# Mutating a nanobody against a bacterial UspA domain

The target was a bacterial protein containing a UspA (universal stress protein A) domain. Its site consisted of a helical surface and an adjoining loop, both rich in aspartate and glutamate.

Target sequence: MTVVLAWTTTPEGRAAEETAVAEARRRSLDLVVVPMQEGTPQVAADGVQVRVHEPDERDRDLAGDFLDIAAEEDATLIVIGVRHRSAIGKLILGSTAQQVLLEAAAPVLAVKAAR

Starting nanobody sequence: EVQLQASGGGLVQAGGSLRLSCAASGRTDRIRARAWFRQAPGKEREFVTAIFVMRGRTSYTDSVKGRFTISRDNAKNTVYLEMNSLKPEDTAVYYCATKDWGTGNSIYSVEGYTYWGQGTQVTVSS

All structures and binding outcomes described here were computed rather than measured. Residues are numbered sequentially along each chain, not by an antibody scheme, and belong to the binder unless marked as the target's.

The starting design, the first running best, met the site through R32 in CDR1, M54, R55 and R57 in CDR2, and K99, W101, I107 and Y108 in CDR3.

## Round 1: R57→H and Y108→W

R57 formed salt bridges with target E57, D61 and D68, while Y108 hydrogen-bonded to target E57 and lay against target R60. With both replaced, predicted binding was severely compromised. No reliable binding pose emerged, and the two mutations' effects could not be separated.

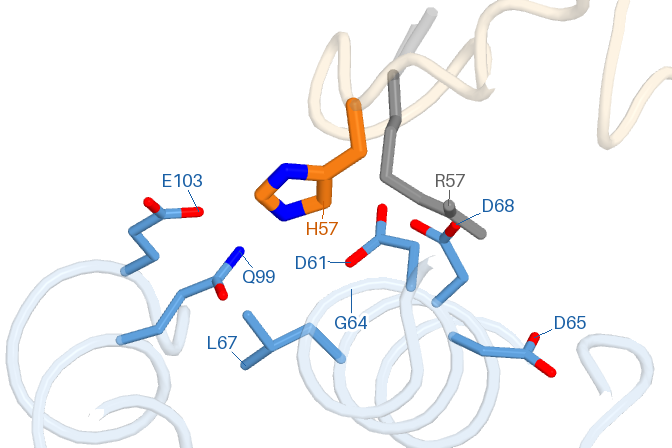
R57→H near target D61, G64, D65 and D68, with the old side chain gray, the new one orange and target residues blue. These views use one predicted model apiece and draw its polar contacts as dashes; the discussion ignores those that don't recur across predictions.

## Round 2: W101→K and S106→T

In CDR3, W101 rested against target H53, D68, I69 and E72, and S106 grazed target D56. With these mutations, modelled binding got far better, and both entered the running best.

K101 only brushed target E72. T106 and the I107 backbone hydrogen-bonded to target E57, which lost its bonds to R57 and Y108, and F52 settled against target D68. Lysine plausibly suited the acidic surroundings better than a bulky indole, although this round alone could not assign credit.

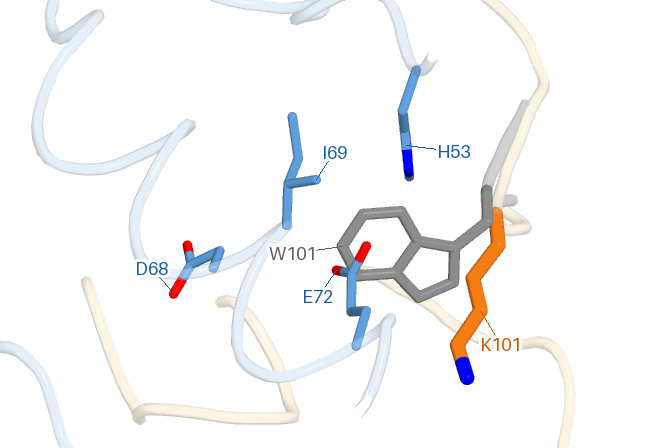
W101→K beside target H53, D68, I69 and E72.

## Round 3: R57→N

R57 now paired with target D61, D65 and D68 and hydrogen-bonded to the backbone of target G64. The predicted effect of asparagine was strongly negative. The complex had no dependable arrangement, probably because a short, neutral amide could not span those carboxylates.

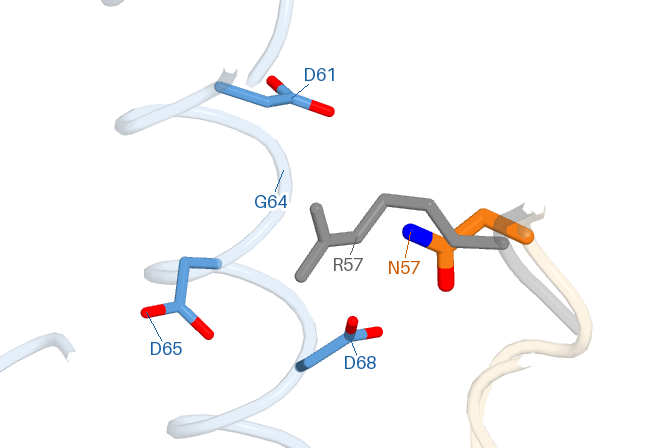
R57→N, overlaid on the earlier pose, with target D61, G64, D65 and D68.

## Round 4: R57→K

Lysine preserved the positive charge that R57 presented to the target aspartates. The mutation greatly weakened the computed interaction and left the pose uncertain. Charge alone appeared insufficient: arginine's flat guanidinium group reaches farther than lysine's amine and spreads its hydrogen bonds more widely.

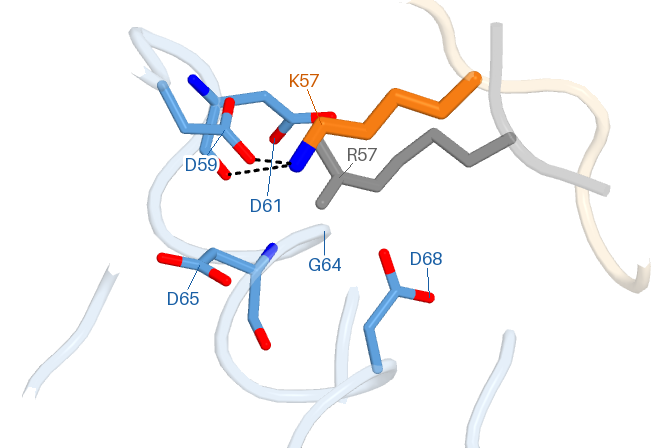
R57→K among target D59, D61, G64, D65 and D68.

## Round 5: R57→T and N105→S

Threonine replaced R57 at the target's aspartate cluster, and serine replaced N105, a CDR3 residue that skimmed target D56 and E57. When both were applied, binding was expected to weaken sharply. No trustworthy contacts could be read, though loss of the arginine was the likelier cause.

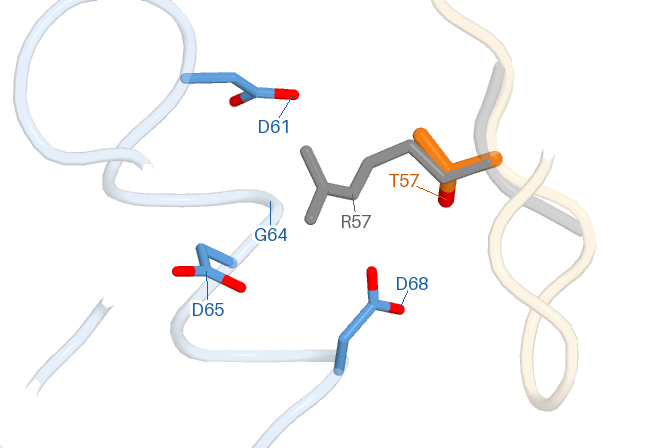
R57→T, superimposed on the earlier pose, near target D61, G64, D65 and D68.

## Round 6: R57→H

Histidine, this time as a single mutation, replaced the arginine bridging target D61, D65 and D68. It made the nanobody bind far worse in the prediction, with no settled pose. The shorter, mostly uncharged imidazole presumably could not maintain the salt bridges.

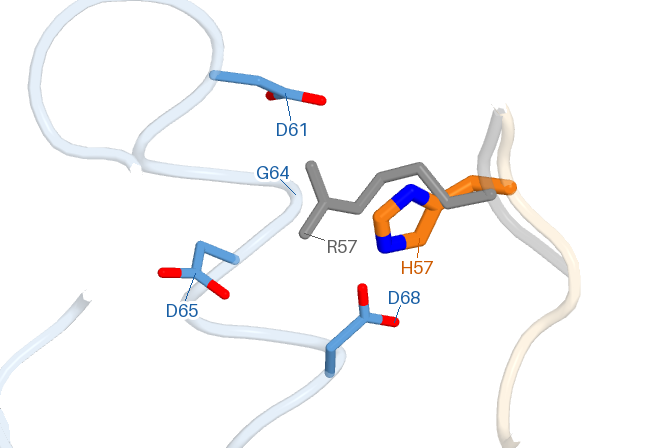
R57→H, placed on the earlier pose, facing target D61, G64, D65 and D68.

## Round 7: R57→T

The same salt-bridging arginine became threonine, with N105 retained. Predicted binding was again badly compromised, and the pose was unresolved. This small, neutral side chain was thus enough to produce a loss like that of round 5.

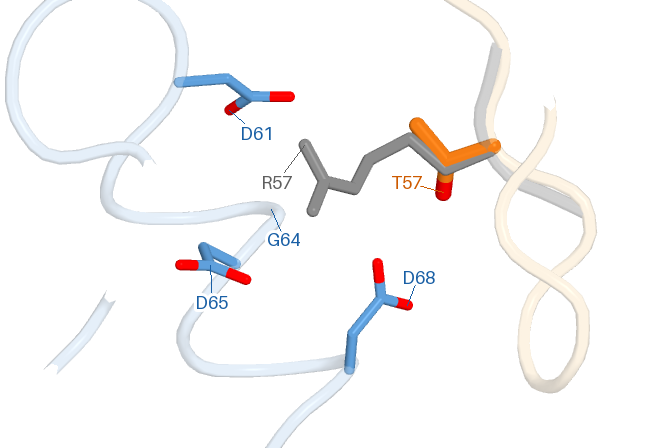
R57→T, overlaid on the earlier pose, beside target D61, G64, D65 and D68.

## Round 8: R32→M

R32 in CDR1 formed salt bridges with target D56, D65 and E72. With methionine there, modelled binding got much worse. No convincing pose remained, perhaps because methionine offered the carboxylates neither a charge nor a hydrogen-bond donor.

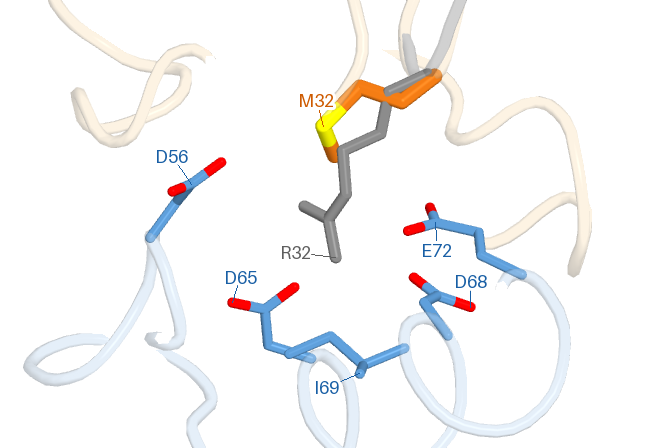
R32→M, set on the earlier pose, near target D56, D65 and E72.

## Round 9: T106→D

T106 hydrogen-bonded to target E57. The computed effect of aspartate on binding was negative, so threonine stayed. D106 only grazed target D56, and target E57 lost its bond to the I107 backbone, engaging R57 and S59 instead. Repulsion between the new carboxylate and the acidic loop was a likely cause.

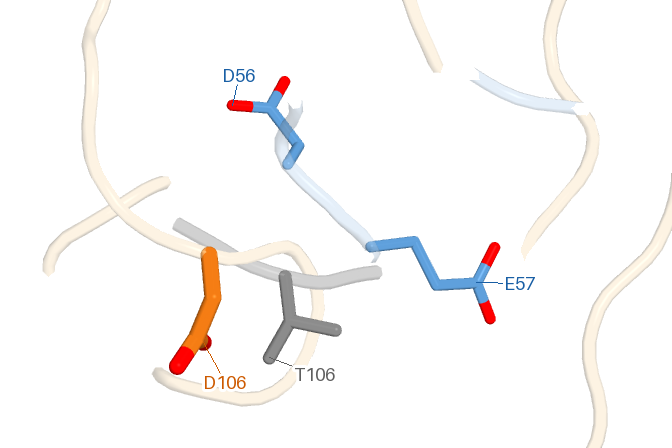
T106→D next to target D56 and E57.

## Round 10: R32→N

Asparagine removed the charge with which R32 engaged target D56, D65 and E72. It left the predicted strength of the interaction about the same, and the running best kept R32.

The pose shifted, and both N32 and the G102 backbone hydrogen-bonded to target E72. R57 gained a salt bridge to target D59, while K99 lost its bridge to target D56. Set beside methionine, this result suggested that hydrogen bonding mattered more here than charge.

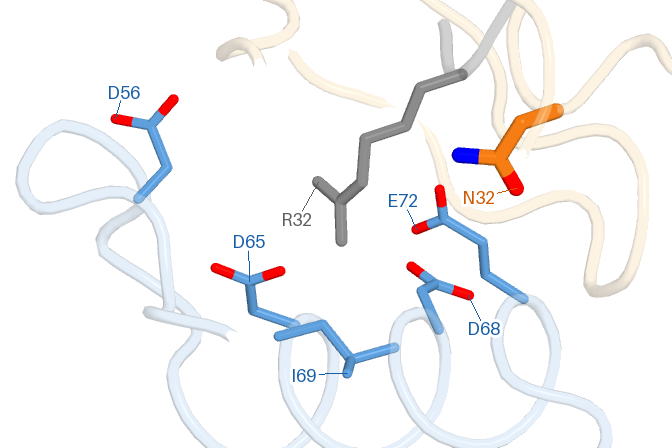
R32→N with target D56, D65, D68, I69 and E72.

## Round 11: R55→I and K101→H

R55 lay along target L67, D68 and A71, formed salt bridges with target D68 and E103, and hydrogen-bonded to the backbone of target G64. K101 scarcely reached target E72. With both mutations applied, binding was predicted to weaken greatly, and the binder could not be placed reliably. Losing R55's extensive contacts seemed the likelier cause, but neither mutation was isolated.

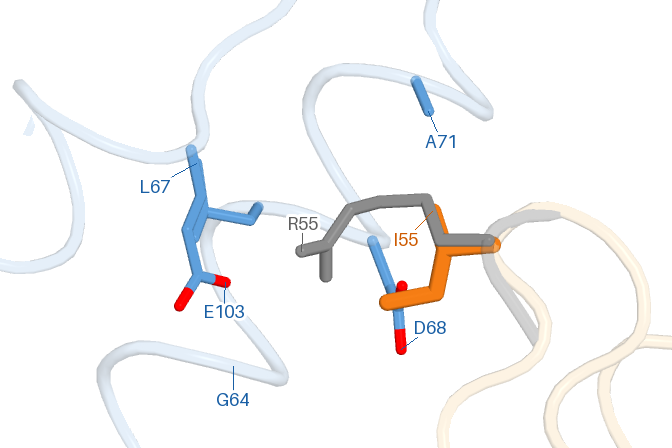
R55→I, superimposed on the earlier pose, near target G64, L67, D68, A71 and E103.

## Round 12: T106→S

Serine, the starting residue, replaced the threonine that hydrogen-bonded to target E57. This made the nanobody bind better in the model, and the variant became the running best.

S106 and the I107 backbone now hydrogen-bonded to target D56, while S106 and Y108 rested against target R58. R57 exchanged target D65 for target D59 and lost its bond to target G64, and R32 released target D56. Dropping the methyl group may have let CDR3 fit the target loop more comfortably.

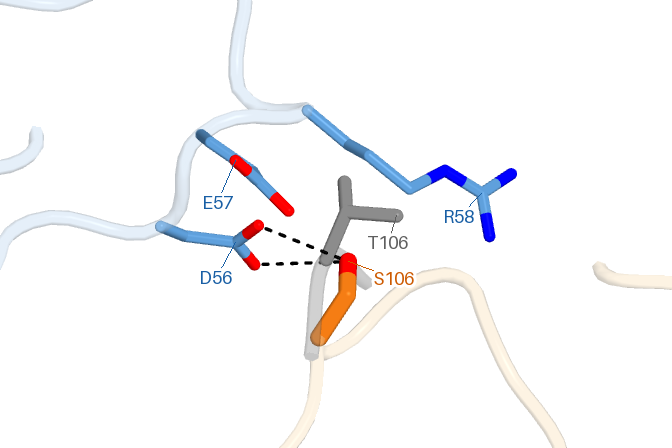
T106→S beside target D56, E57 and R58.

## Round 13: R55→S and S106→T

R55 still bridged target D68 and E103, and S106 contacted target D56 and R58. With both changed, expected binding was heavily compromised, and no clear pose emerged. The round 2 design had held a pose with T106 and differed only at position 55, which pointed to the loss of arginine's reach and charge.

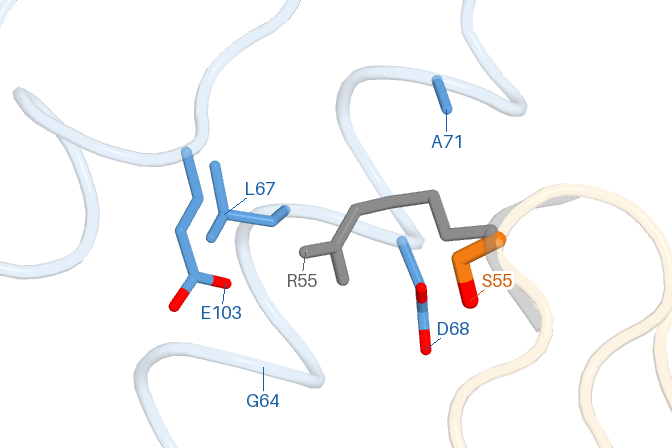
R55→S, placed on the earlier pose, with target G64, L67, D68, A71 and E103.

## Round 14: K101→Y and Y108→R

K101 leaned on target E72, and Y108 on target R58 and D59. With this pair of mutations, computed binding got far worse, and the interface was undefined. Either losing a positive charge near target E72 or adding one near target R58 could have contributed.

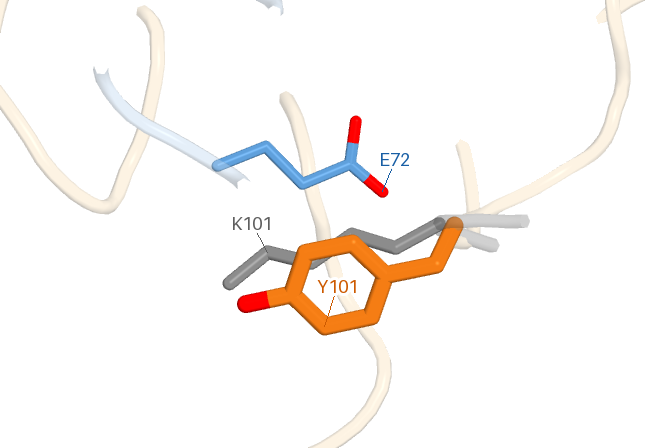
K101→Y next to target E72.

## Round 15: R57→K and S106→N

R57 paired with target D59, D61 and D68, and S106 hydrogen-bonded to target D56. The modelled effect of replacing them was strongly negative. The nanobody adopted a different pose, with K57 just brushing target L102 and E103 and N106 lacking a consistent partner. As in round 4, lysine apparently could not hold the aspartate cluster.

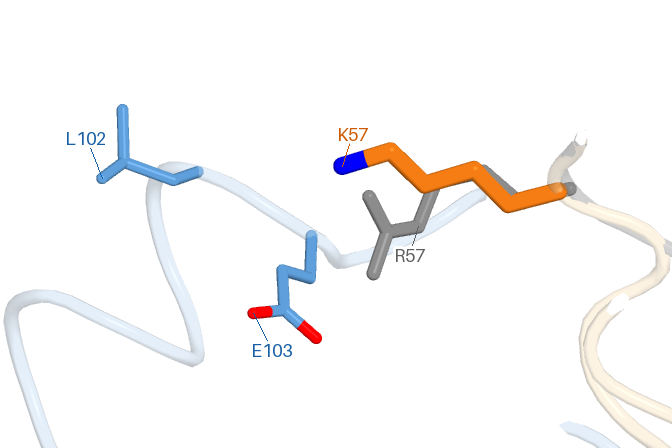
R57→K near target L102 and E103, with the old binder overlaid on the new pose.

## Round 16: R57→N and S106→R

These mutations removed the arginine facing target D59, D61 and D68 and introduced one where serine met target D56 and R58. They greatly weakened the predicted interaction, leaving no credible pose. Net charge was unchanged, suggesting that the placement of charge mattered.

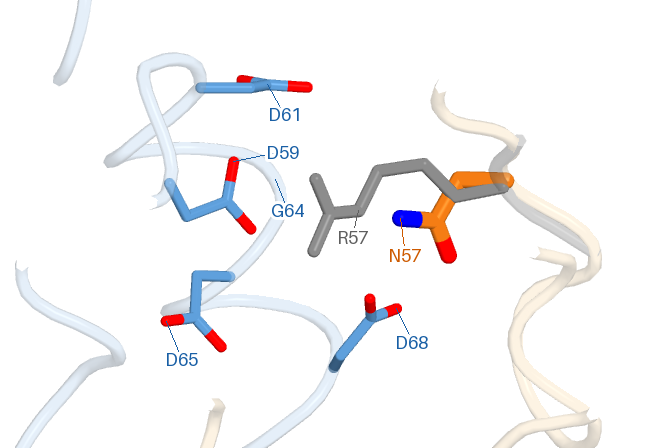
R57→N, set on the earlier pose, among target D59, D61, G64, D65 and D68.

## Round 17: R57→T

With S106 in place, threonine replaced the arginine that lay over target G64 and bridged the nearby aspartates. Binding was expected to weaken drastically, and the pose was indeterminate. The altered CDR3 contacts evidently had not relieved the dependence on R57.

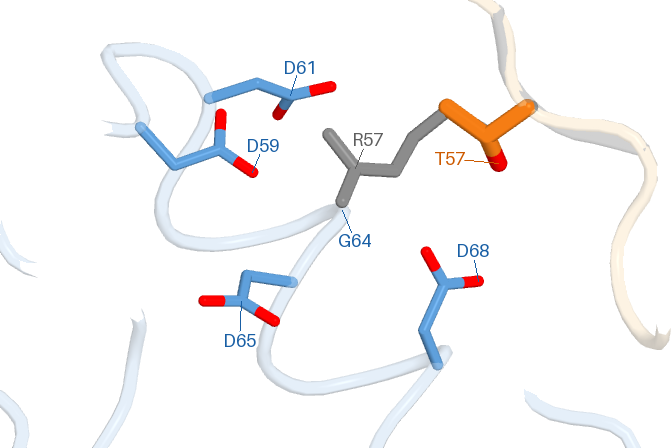
R57→T, overlaid on the earlier pose, near target D59, D61, G64, D65 and D68.

## Round 18: R32→K

R32 formed salt bridges with target D65 and E72. Lysine made little difference to predicted binding and was not carried forward. K32 kept the bridge to target E72, which also gained a hydrogen bond from the G102 backbone. As with asparagine, a polar link to that glutamate seemed sufficient.

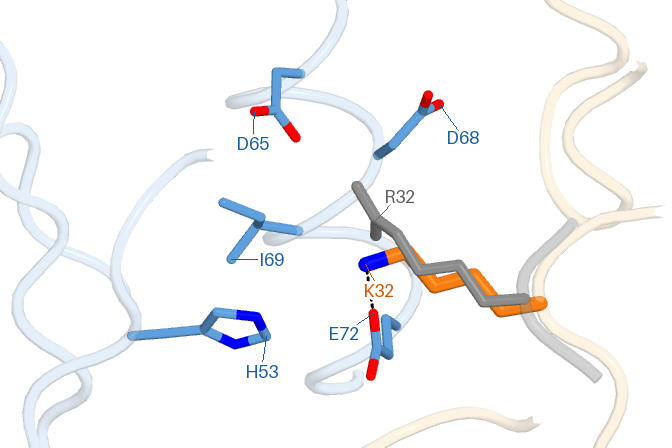
R32→K with target H53, D65, D68, I69 and E72.

## The final design

The best design overall came from round 12: EVQLQASGGGLVQAGGSLRLSCAASGRTDRIRARAWFRQAPGKEREFVTAIFVMRGRTSYTDSVKGRFTISRDNAKNTVYLEMNSLKPEDTAVYYCATKDKGTGNSIYSVEGYTYWGQGTQVTVSS

It had a confidently modelled interface and was predicted to bind far better than the start. Because position 106 had returned to serine, W101→K was the only net mutation and accounted for that difference.

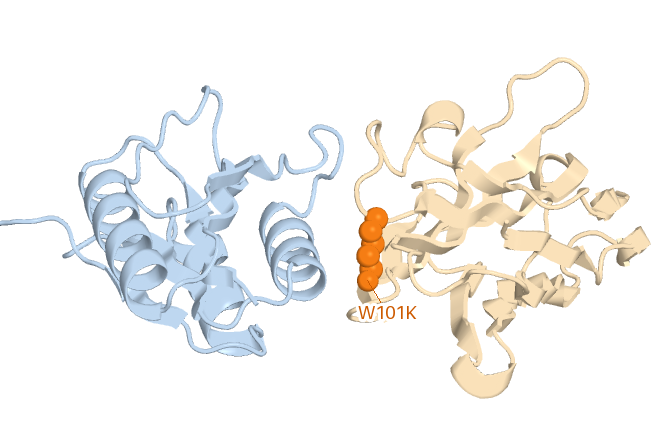
The final complex, with the target pale blue, the binder pale orange and the side chain changed by W101→K as orange spheres.

## What this target wants from a binder

The predictions favored arginines in CDR2 as the core of the interface. R57 engaged target D59, D61 and D68, and none of the replacements tried, even lysine, could stand in for it. R55 lay along the target helix and bridged target D68 and E103, although it was less thoroughly tested. F52 and M54 added packing on the same helix.

Around that core, the predictions favored a hydrogen-bond donor at position 32 facing target E72, whether arginine, lysine or asparagine. They preferred lysine to tryptophan at 101, despite tryptophan's broader contacts, and serine to threonine at 106. Y108 rested on the target loop but was never varied alone. The changes to avoid were removing either of the arginines at 55 and 57, placing nonpolar methionine at 32, and putting a negative charge at 106 beside the acidic loop.